Design review of a nanobody against a carboxymuconolactone decarboxylase family protein

The target is a bacterial protein of the carboxymuconolactone decarboxylase family, and the sequence used here may be one domain of it. The site is a helical surface that mixes aliphatic and aromatic side chains with polar and charged ones.

Target sequence: MEQALAQLLRLRVAQINNCSYCLLVHHAAARTADIPPSKIETLTAWWETHLFTEEERAALAYAEALTRAADATVNSRIQEAHDRMATHFTEDEILEIAAVVINMNIWTRLKLAEGAMPTTAPPV

Starting nanobody (VHH) sequence: QVQLQESGGGLVQAGGSLRLSCAVSGIIFELYFMYWYRQAPGKQRELVAIIISEDLPFYADSAKGRFTISRDNTKNTVYLQMDNLKPEDTAVYYCNADNGFDDYWGQGTQVTVSS

Computed backbone of the complex, before any changes:
């Protein structure tokens, strides 16, 4: 899987879960993956800009649906997001993307449970 | 120190079998999804299999029906049983744990399948 896409999705998961530690880490990781600053800055409103490709938009929608699966209004649309993914990605690529998103949710929630509240930026 | 160490690669004739192992230290193994990837010369690295828990394996299309991923959480080890090997399975096989905070890779083990 493309590393820039993976870091974009991880950063979005961190935003949705409101993990401040994860935000600091994944903003740095996004820059290291050469994601343009304009994509990073607009990621919370990715659907309101032309900066993201159709493949990226499909993956972001899928990541949001998976992350919010406990919300019934979102859960009912996960298959729609998957169908959109299938127009851009193979089944193996979708599996890899889903694993990245789910794993990031686990680790973000572990960080929240630890109470990891930054007072300084983590080392680069 | 986190270490992922693959073993079990080698030369095998088409139709044969190999079992790869990846011994992992320095992490809380049960919290990690474990992956096998492979890379043939001149090709991009590709997913082979994922194992989330001892009962939750997932396979790429190229691996389905021929390969079996498993993990032993008491030994911190992930395995890839490869059966009915074909020349197109020739690659360096890597074990991986990646959660976006840390990206851990083994050094790889060569699998060569002769026709």
């Amino acid at each position: 899987m493309e590393q820039a896409l993976a870091q974009l999705l991880r950063l979005r998961v961190a935003q949705i879960n409101n993990c401040s530690y994860c935000l600091l880490v994944h903003h740095a990781a996004a820059r290291t993956a050469d994601i343009p600053p304009s994509k990073i800055e607009t990621l919370t409103a990715w659907w309101e800009t032309h900066l993201f490709t159709e493949e990226e938009r499909a993956a972001l929608a899928y990541a949001e649906a998976l992350t919010r699966a406990a919300d019934a209004t979102v859960n009912s649309r996960i298959q729609e997001a998957h169908d959109r993914m299938a127009t851009h990605f193979t089944e193996d690529e979708i599996l890899e993307i889903a694993a990245v998103v789910i794993n990031m949710n686990i680790w973000t929630r572990l960080k929240l449970a630890e109470g990891a509240m930054p007072t300084t930026a983590p080392p680069v | 120190q986190v270490q992922l160490q693959e073993s079990g690669g080698g030369l095998v004739q088409a139709g044969g079998s190999l079992r790869l192992s990846c011994a992992v230290s320095g992490i809380i193994f049960e919290l990690y999804f474990m992956y096998w990837y492979r890379q043939a010369p001149g090709k991009q690295r590709e997913l082979v299999a994922i194992i989330i828990s001892e009962d939750l394996p997932f396979y790429a299309d190229s691996a389905k029906g021929r390969f079996t991923i498993s993990r032993d959480n008491t030994k911190n080890t992930v395995y890839l049983q490869m059966d009915n090997l074909k020349p197109e399975d020739t690659a360096v096989y890597y074990c991986n744990a990646d959660n976006g905070f840390d990206d851990y890779w083994g050094q790889g083990t060569q699998v060569t399948v002769s026709s």

All structures and binding effects described here are computed, and none has been measured. Numbering is sequential along each chain and follows no antibody scheme. Mutations are always in the binder, and each step is compared with the parent sequence, the best design up to that point.

Upon Phe33→Ile + Asn99→His, the complex with the target is predicted to form about as readily. In the starting design, Phe33 of CDR1 lies against the target's Ala99, Ile102, Asn103 and Ile106, while Asn99 of CDR3 meets target Trp107. Isoleucine keeps the first position hydrophobic, but the variant cannot be placed reliably, so whether those contacts survive is unknown. Neither mutation is kept.

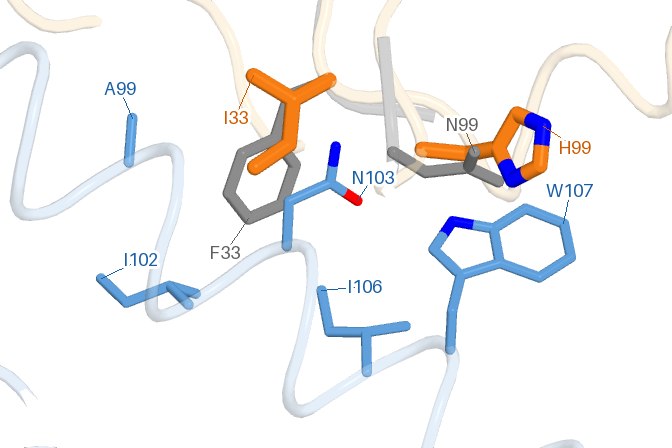
Phe33→Ile + Asn99→His near target Ile102, Asn103, Ile106 and Trp107, with old side chains gray, new ones orange and target residues blue. Each close-up shows one of several predicted models, with close polar atoms joined by dashes; some don't hold up in repeat predictions, and the text doesn't count them.

The Phe33→Tyr + Phe101→Leu variant is predicted to bind more weakly than the parent sequence. Phe101 of CDR3 nestles among target Tyr21, Cys22, Val25, His26, Met104 and Trp107. Leucine may fill that space less well, and tyrosine adds a hydroxyl beside a mostly nonpolar patch. No dependable model shows the new contacts, and the pair is dropped.

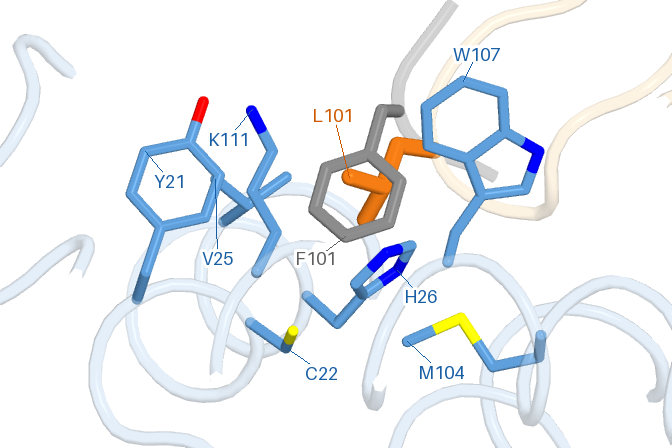
Phe101→Leu among target Tyr21, Cys22, Val25, His26, Met104 and Trp107.

Introduced into the binder, Tyr35→Arg + Ile50→Val gives a lower predicted affinity and is set aside. Tyr35 of CDR1 rests on target Ala99, and Ile50 of CDR2 on target Leu95. The variant's placement is uncertain, but a charge facing alanine or a shorter side chain facing leucine could each cost hydrophobic contact.

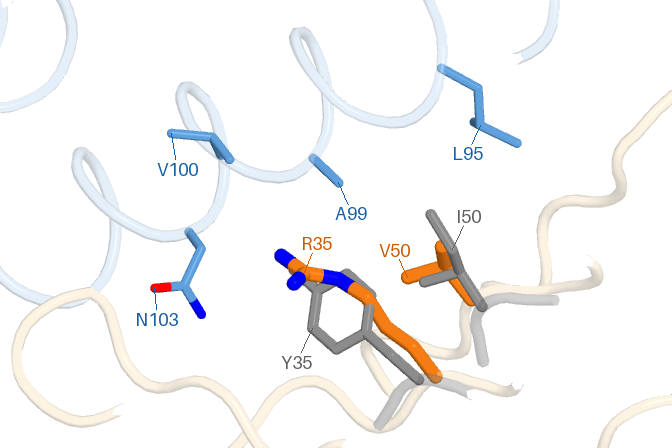
Tyr35→Arg + Ile50→Val beside target Leu95, Ala99, Val100 and Asn103.

With Phe33→Leu + Asp98→Glu, the complex is expected to form less readily. In the parent sequence, which stays, Asp98 of CDR3 makes a salt bridge with target Arg10 and a backbone hydrogen bond to target Asn103. Glutamate keeps the charge but carries it farther out, while leucine removes the ring at binder position 33. Either could spoil the fit, though no trustworthy structure emerges to show it.

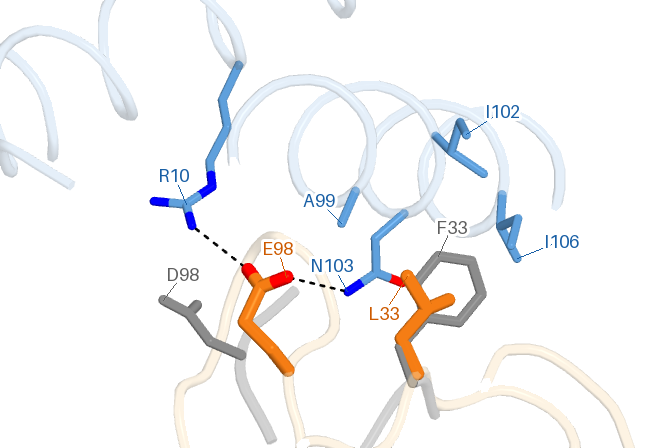
Phe33→Leu + Asp98→Glu with target Arg10, Ile102, Asn103 and Ile106.

Against the parent sequence, the Phe33→Leu + Gly100→Leu variant is computed to bind more weakly. Gly100 of CDR3 only grazes target Arg10 and His26, and leucine there adds bulk and restricts the backbone. The variant's contacts are unresolved and it is discarded. Phe33→Leu has now appeared in two weaker pairs, but neither isolates its effect.

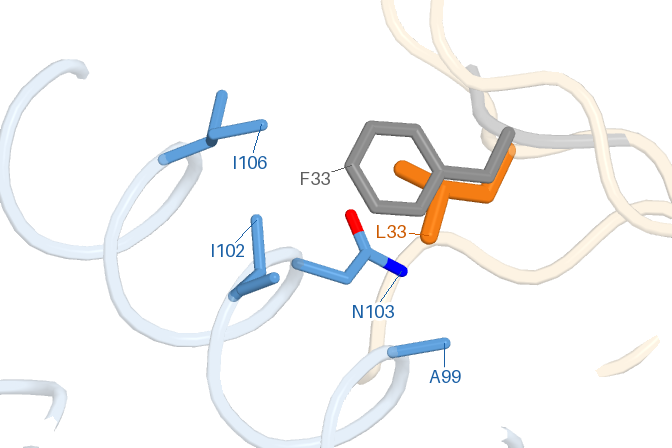
Phe33→Leu facing target Ala99, Ile102, Asn103 and Ile106.

Tyr32→Asn + Phe33→Tyr compromises the modelled affinity and is not kept. Tyr32 of CDR1 leans on target Trp107, and asparagine offers much less surface to an indole ring. The added hydroxyl at binder position 33 may also be costly to bury. Without a settled binding geometry, both explanations remain tentative.

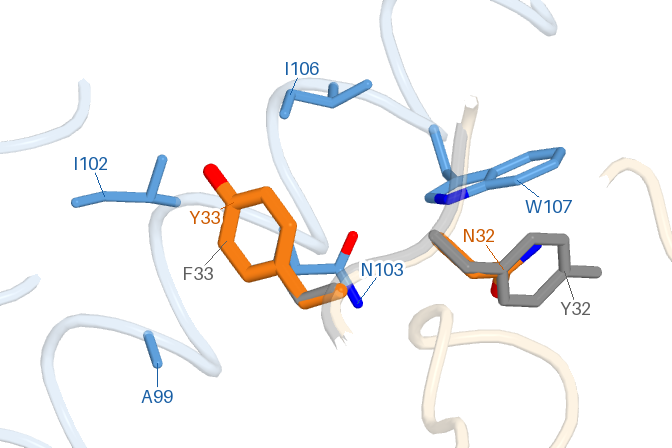
Tyr32→Asn + Phe33→Tyr near target Ile102, Asn103, Ile106 and Trp107.

Upon Phe33→Asn alone, the complex is predicted to form less readily. Here the loss belongs to one position. Although the variant cannot be positioned with confidence, a small polar amide is probably a poor substitute for a phenyl ring against target Ala99, Ile102 and Ile106. The starting design remains the parent sequence.

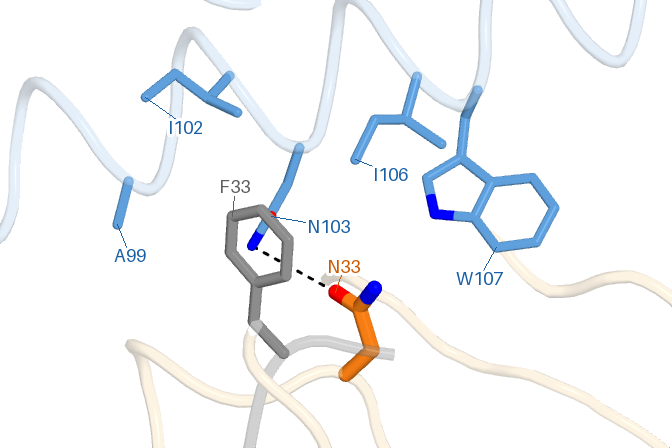
Phe33→Asn beside target Ala99, Ile102, Asn103, Ile106 and Trp107.

The Leu31→Asp variant is predicted to bind more tightly than the parent sequence. This CDR1 position touches target Trp107 both before and after, and the contacts change elsewhere. Binder Ala60 now meets target Asp92, and binder Asn99 gains a backbone hydrogen bond to target Trp107. Meanwhile the binder's Tyr32, Phe33 and Phe101 lose contact with the target's Trp107, Ile102 and Met104, respectively. Aspartate makes no salt bridge, so the benefit may come from a small reseating of the nanobody. Asp31 is carried forward.

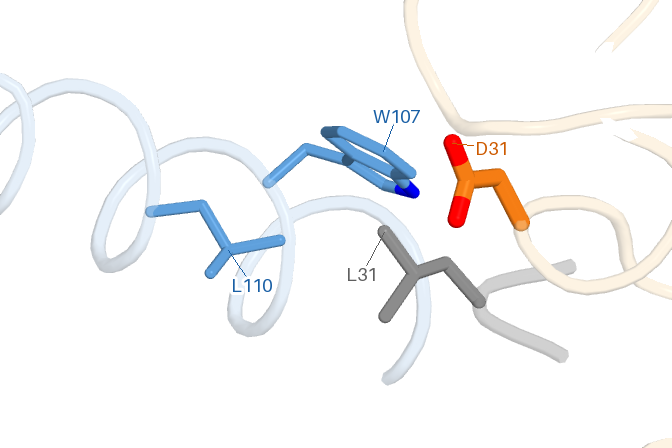
Leu31→Asp next to target Trp107 and Leu110.

Introduced together, Phe58→Arg + Asp103→Gln give an improved computed affinity. Arg58 in CDR2 lies against target Leu95 as phenylalanine did, presumably through its aliphatic stem. In CDR3, Asp103 had no lasting contact and Gln103 just brushes target Arg10, while binder Phe101 regains target Met104. Both mutations make the binder less negative, which may suit a site bearing Glu91, Asp92 and Glu96. Neither can be credited alone, and both join the parent sequence.

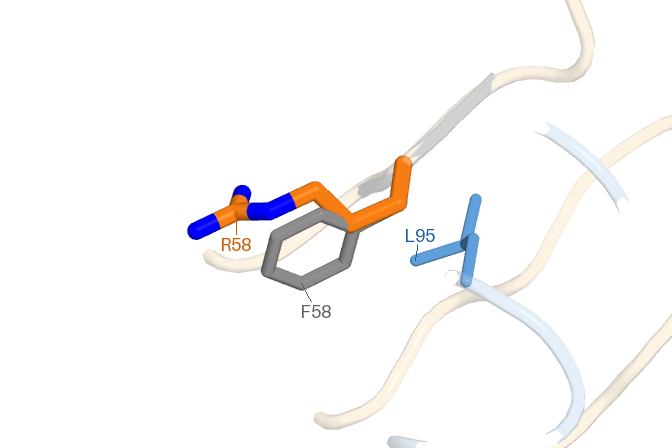
Phe58→Arg against target Leu95.

Upon Gly100→Phe, the complex is predicted to form far less readily. In the current parent sequence, binder Gly100 makes a backbone hydrogen bond to target His26, so the loop runs close to the surface. The variant has no reliable placement, but a phenyl ring is plausibly too large for the space, in keeping with the earlier pair that put leucine here. The mutation is rejected.

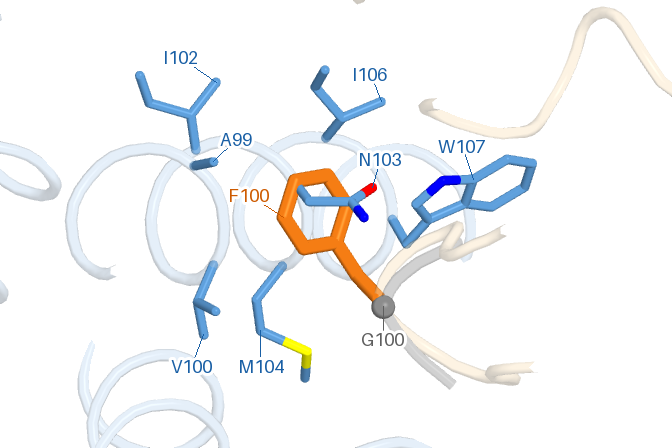
Gly100→Phe laid onto the earlier design's pose, near target Val100, Asn103, Met104 and Trp107.

Compared with the parent sequence, the Pro57→Ala + Gly100→Ala variant is predicted to bind far more tightly. Position 57 in CDR2 makes no persistent target contact with either side chain. At binder position 100, glycine's hydrogen bond to target His26 gives way to alanine packing against target Asn103, Met104 and Trp107, and binder Phe101 releases Met104. A methyl group may fill a recess too small for a ring while steadying the loop. Removing the proline could also help indirectly, so the gain belongs to the pair, and both are carried forward.

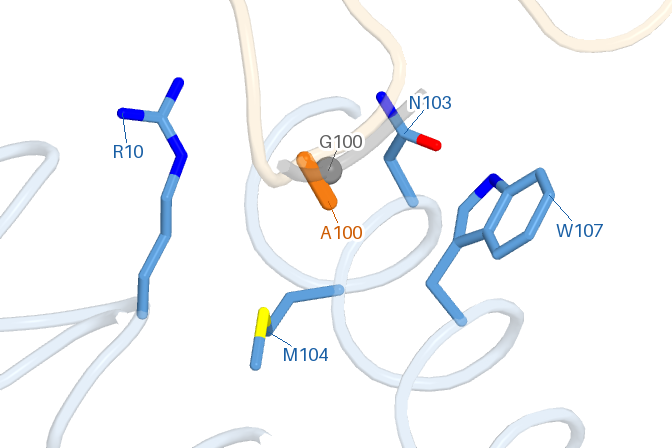
Gly100→Ala with target Arg10, Asn103, Met104 and Trp107.

Asp98→Tyr + Phe101→Met severely compromises the predicted affinity. Binder Tyr98 hydrogen-bonds to target Arg10 and lies against it and target Val100 and Asn103, but the salt bridge is gone. Binder Met101 keeps target Val25 and Trp107 while losing Tyr21, Cys22, His26 and Lys111. Shifts elsewhere, including a new backbone hydrogen bond between binder Ala100 and target Asn103, do not compensate. The lost charge pair, the lost ring or both probably account for the drop, and the parent sequence stands.

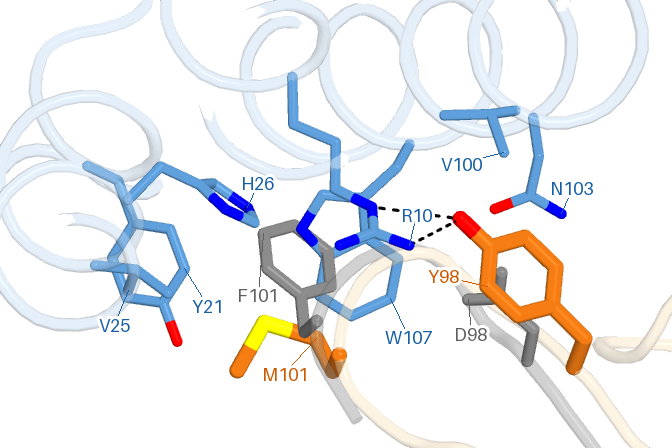
Asp98→Tyr + Phe101→Met among target Arg10, Tyr21, Val25, His26, Asn103 and Trp107.

With Arg58→Lys, the complex is expected to form about as readily. Lysine contacts target Leu95 just as arginine does. Both offer an aliphatic stem ending in a positive charge, which suggests that the guanidinium group itself is not essential. The parent sequence keeps Arg58.

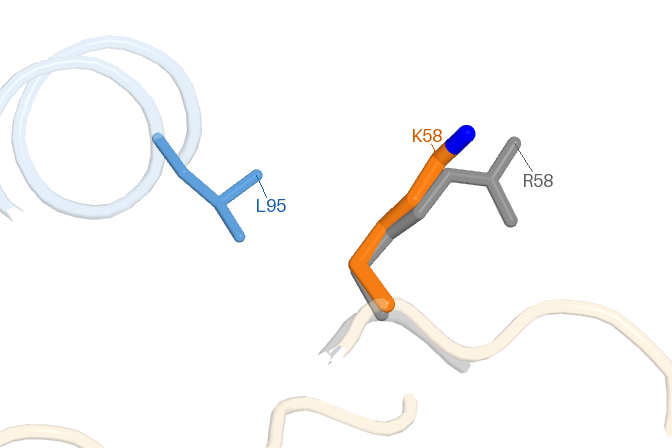
Arg58→Lys beside target Leu95.

The Asp31→Ile + Asn99→Lys variant is computed to bind far more weakly than the parent sequence and is dropped. Both original residues flank target Trp107, and where their replacements sit is unclear. Isoleucine returns binder position 31 to a hydrophobic side chain like the less favored leucine. Lysine may bring an unwelcome charge toward a region containing target Arg10 and Lys111.

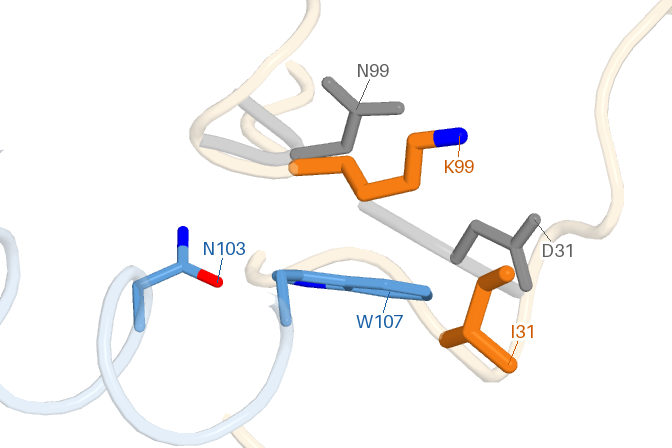
Asp31→Ile + Asn99→Lys near target Asn103 and Trp107.

Introduced into the binder, Arg58→Leu + Gln103→Glu gives a reduced modelled affinity. Leu58 still touches target Leu95, and Glu103 forms a hydrogen bond to target Gln3, where glutamine only skimmed target Gln7 and Arg10. Binder Phe101 loses target Cys22. The pair makes the binder more negative again, so the result fits the idea that overall charge matters here, without proving it. Neither mutation is kept.

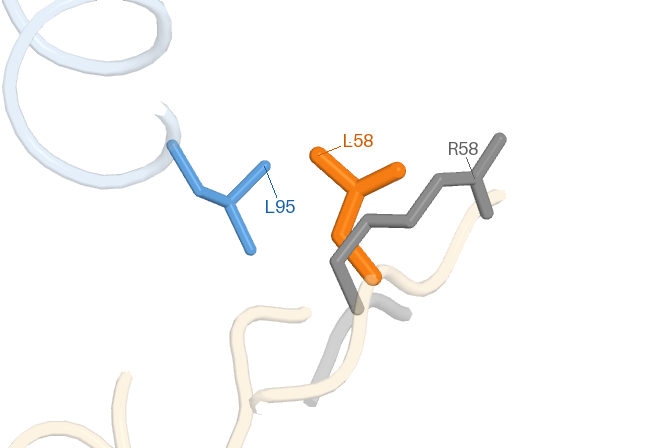
Arg58→Leu against target Leu95.

Upon Phe33→Trp + Ile50→Ser, the complex is predicted to form far less readily. In the parent sequence, Phe33 rests on target Asn103 and Ile106, and Ile50 on target Leu95. Tryptophan may crowd the helix, and serine would strip hydrophobic cover from the leucine. The variant yields no convincing arrangement to distinguish these causes and is discarded.

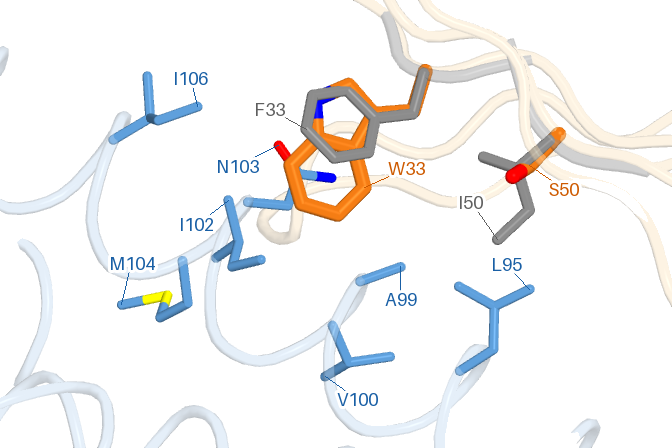
Phe33→Trp + Ile50→Ser laid onto the earlier design's pose, near target Leu95, Ala99, Asn103 and Ile106.

Set against the parent sequence, the Ile50→Gly + Tyr59→Met variant is expected to bind far more weakly. Glycine removes a CDR2 side chain that covers target Leu95 and may loosen the strand, whereas binder Tyr59 has only a glancing contact with that leucine. Position 50 is the likelier cause, but the mutations are not separated and the new contacts are unknown. The pair is not adopted.

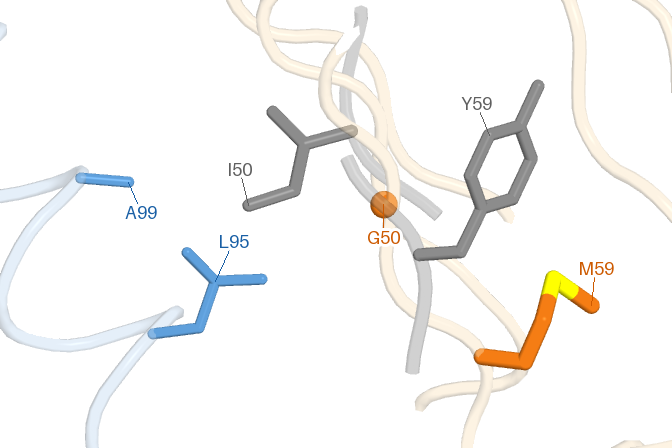
Ile50→Gly + Tyr59→Met beside target Leu95 and Ala99.

The best design overall carries Leu31→Asp + Pro57→Ala + Phe58→Arg + Gly100→Ala + Asp103→Gln. It is predicted to bind far better than the starting nanobody, and its interface is modelled with confidence.

Final sequence: QVQLQESGGGLVQAGGSLRLSCAVSGIIFEDYFMYWYRQAPGKQRELVAIIISEDLARYADSAKGRFTISRDNTKNTVYLQMDNLKPEDTAVYYCNADNAFDQYWGQGTQVTVSS

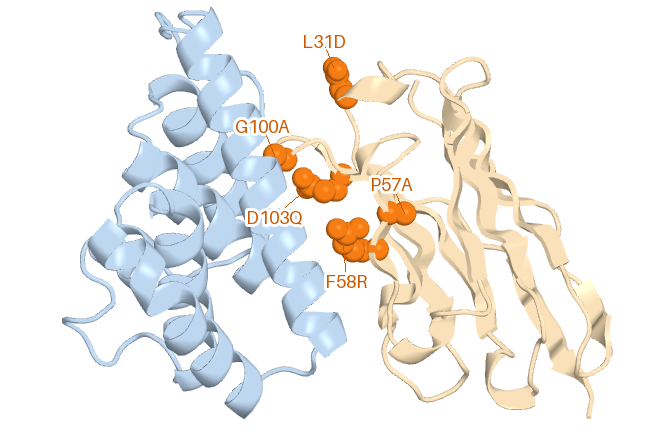
The whole final complex, with the target pale blue, the binder pale orange and the side chains that differ from the start as orange spheres.

The predictions favor a binder that surrounds target Trp107 with Asp31, Asn99, Ala100 and Phe101. Aspartate is preferred to leucine at position 31. Position 100 appears to need a small side chain, with alanine favored in the company of Ala57 and phenylalanine strongly disfavored. The ring of binder Phe101 also reaches target Tyr21, Cys22, Val25, His26 and Lys111, while binder Asp98 pairs with target Arg10 and binder Phe33 covers target Asn103 and Ile106. No variant that replaces any of these three improves the prediction.

Around target Leu95, the predictions favor hydrophobic cover from binder Leu47 and Ile50, along with a long, positive side chain at position 58, either arginine or lysine. The framework contributes too, with Tyr37 hydrogen-bonded to target Glu96 and Ala60 and Asp61 beside target Asp92, though no step tests these positions. The changes to avoid are bulk at binder position 100, a small polar residue at 33, a smaller side chain at 50, loss of Asp98 or the Phe101 ring, and a shift toward negative charge at 58 and 103. Only the first two rest on single mutations, and the others are inferred from pairs.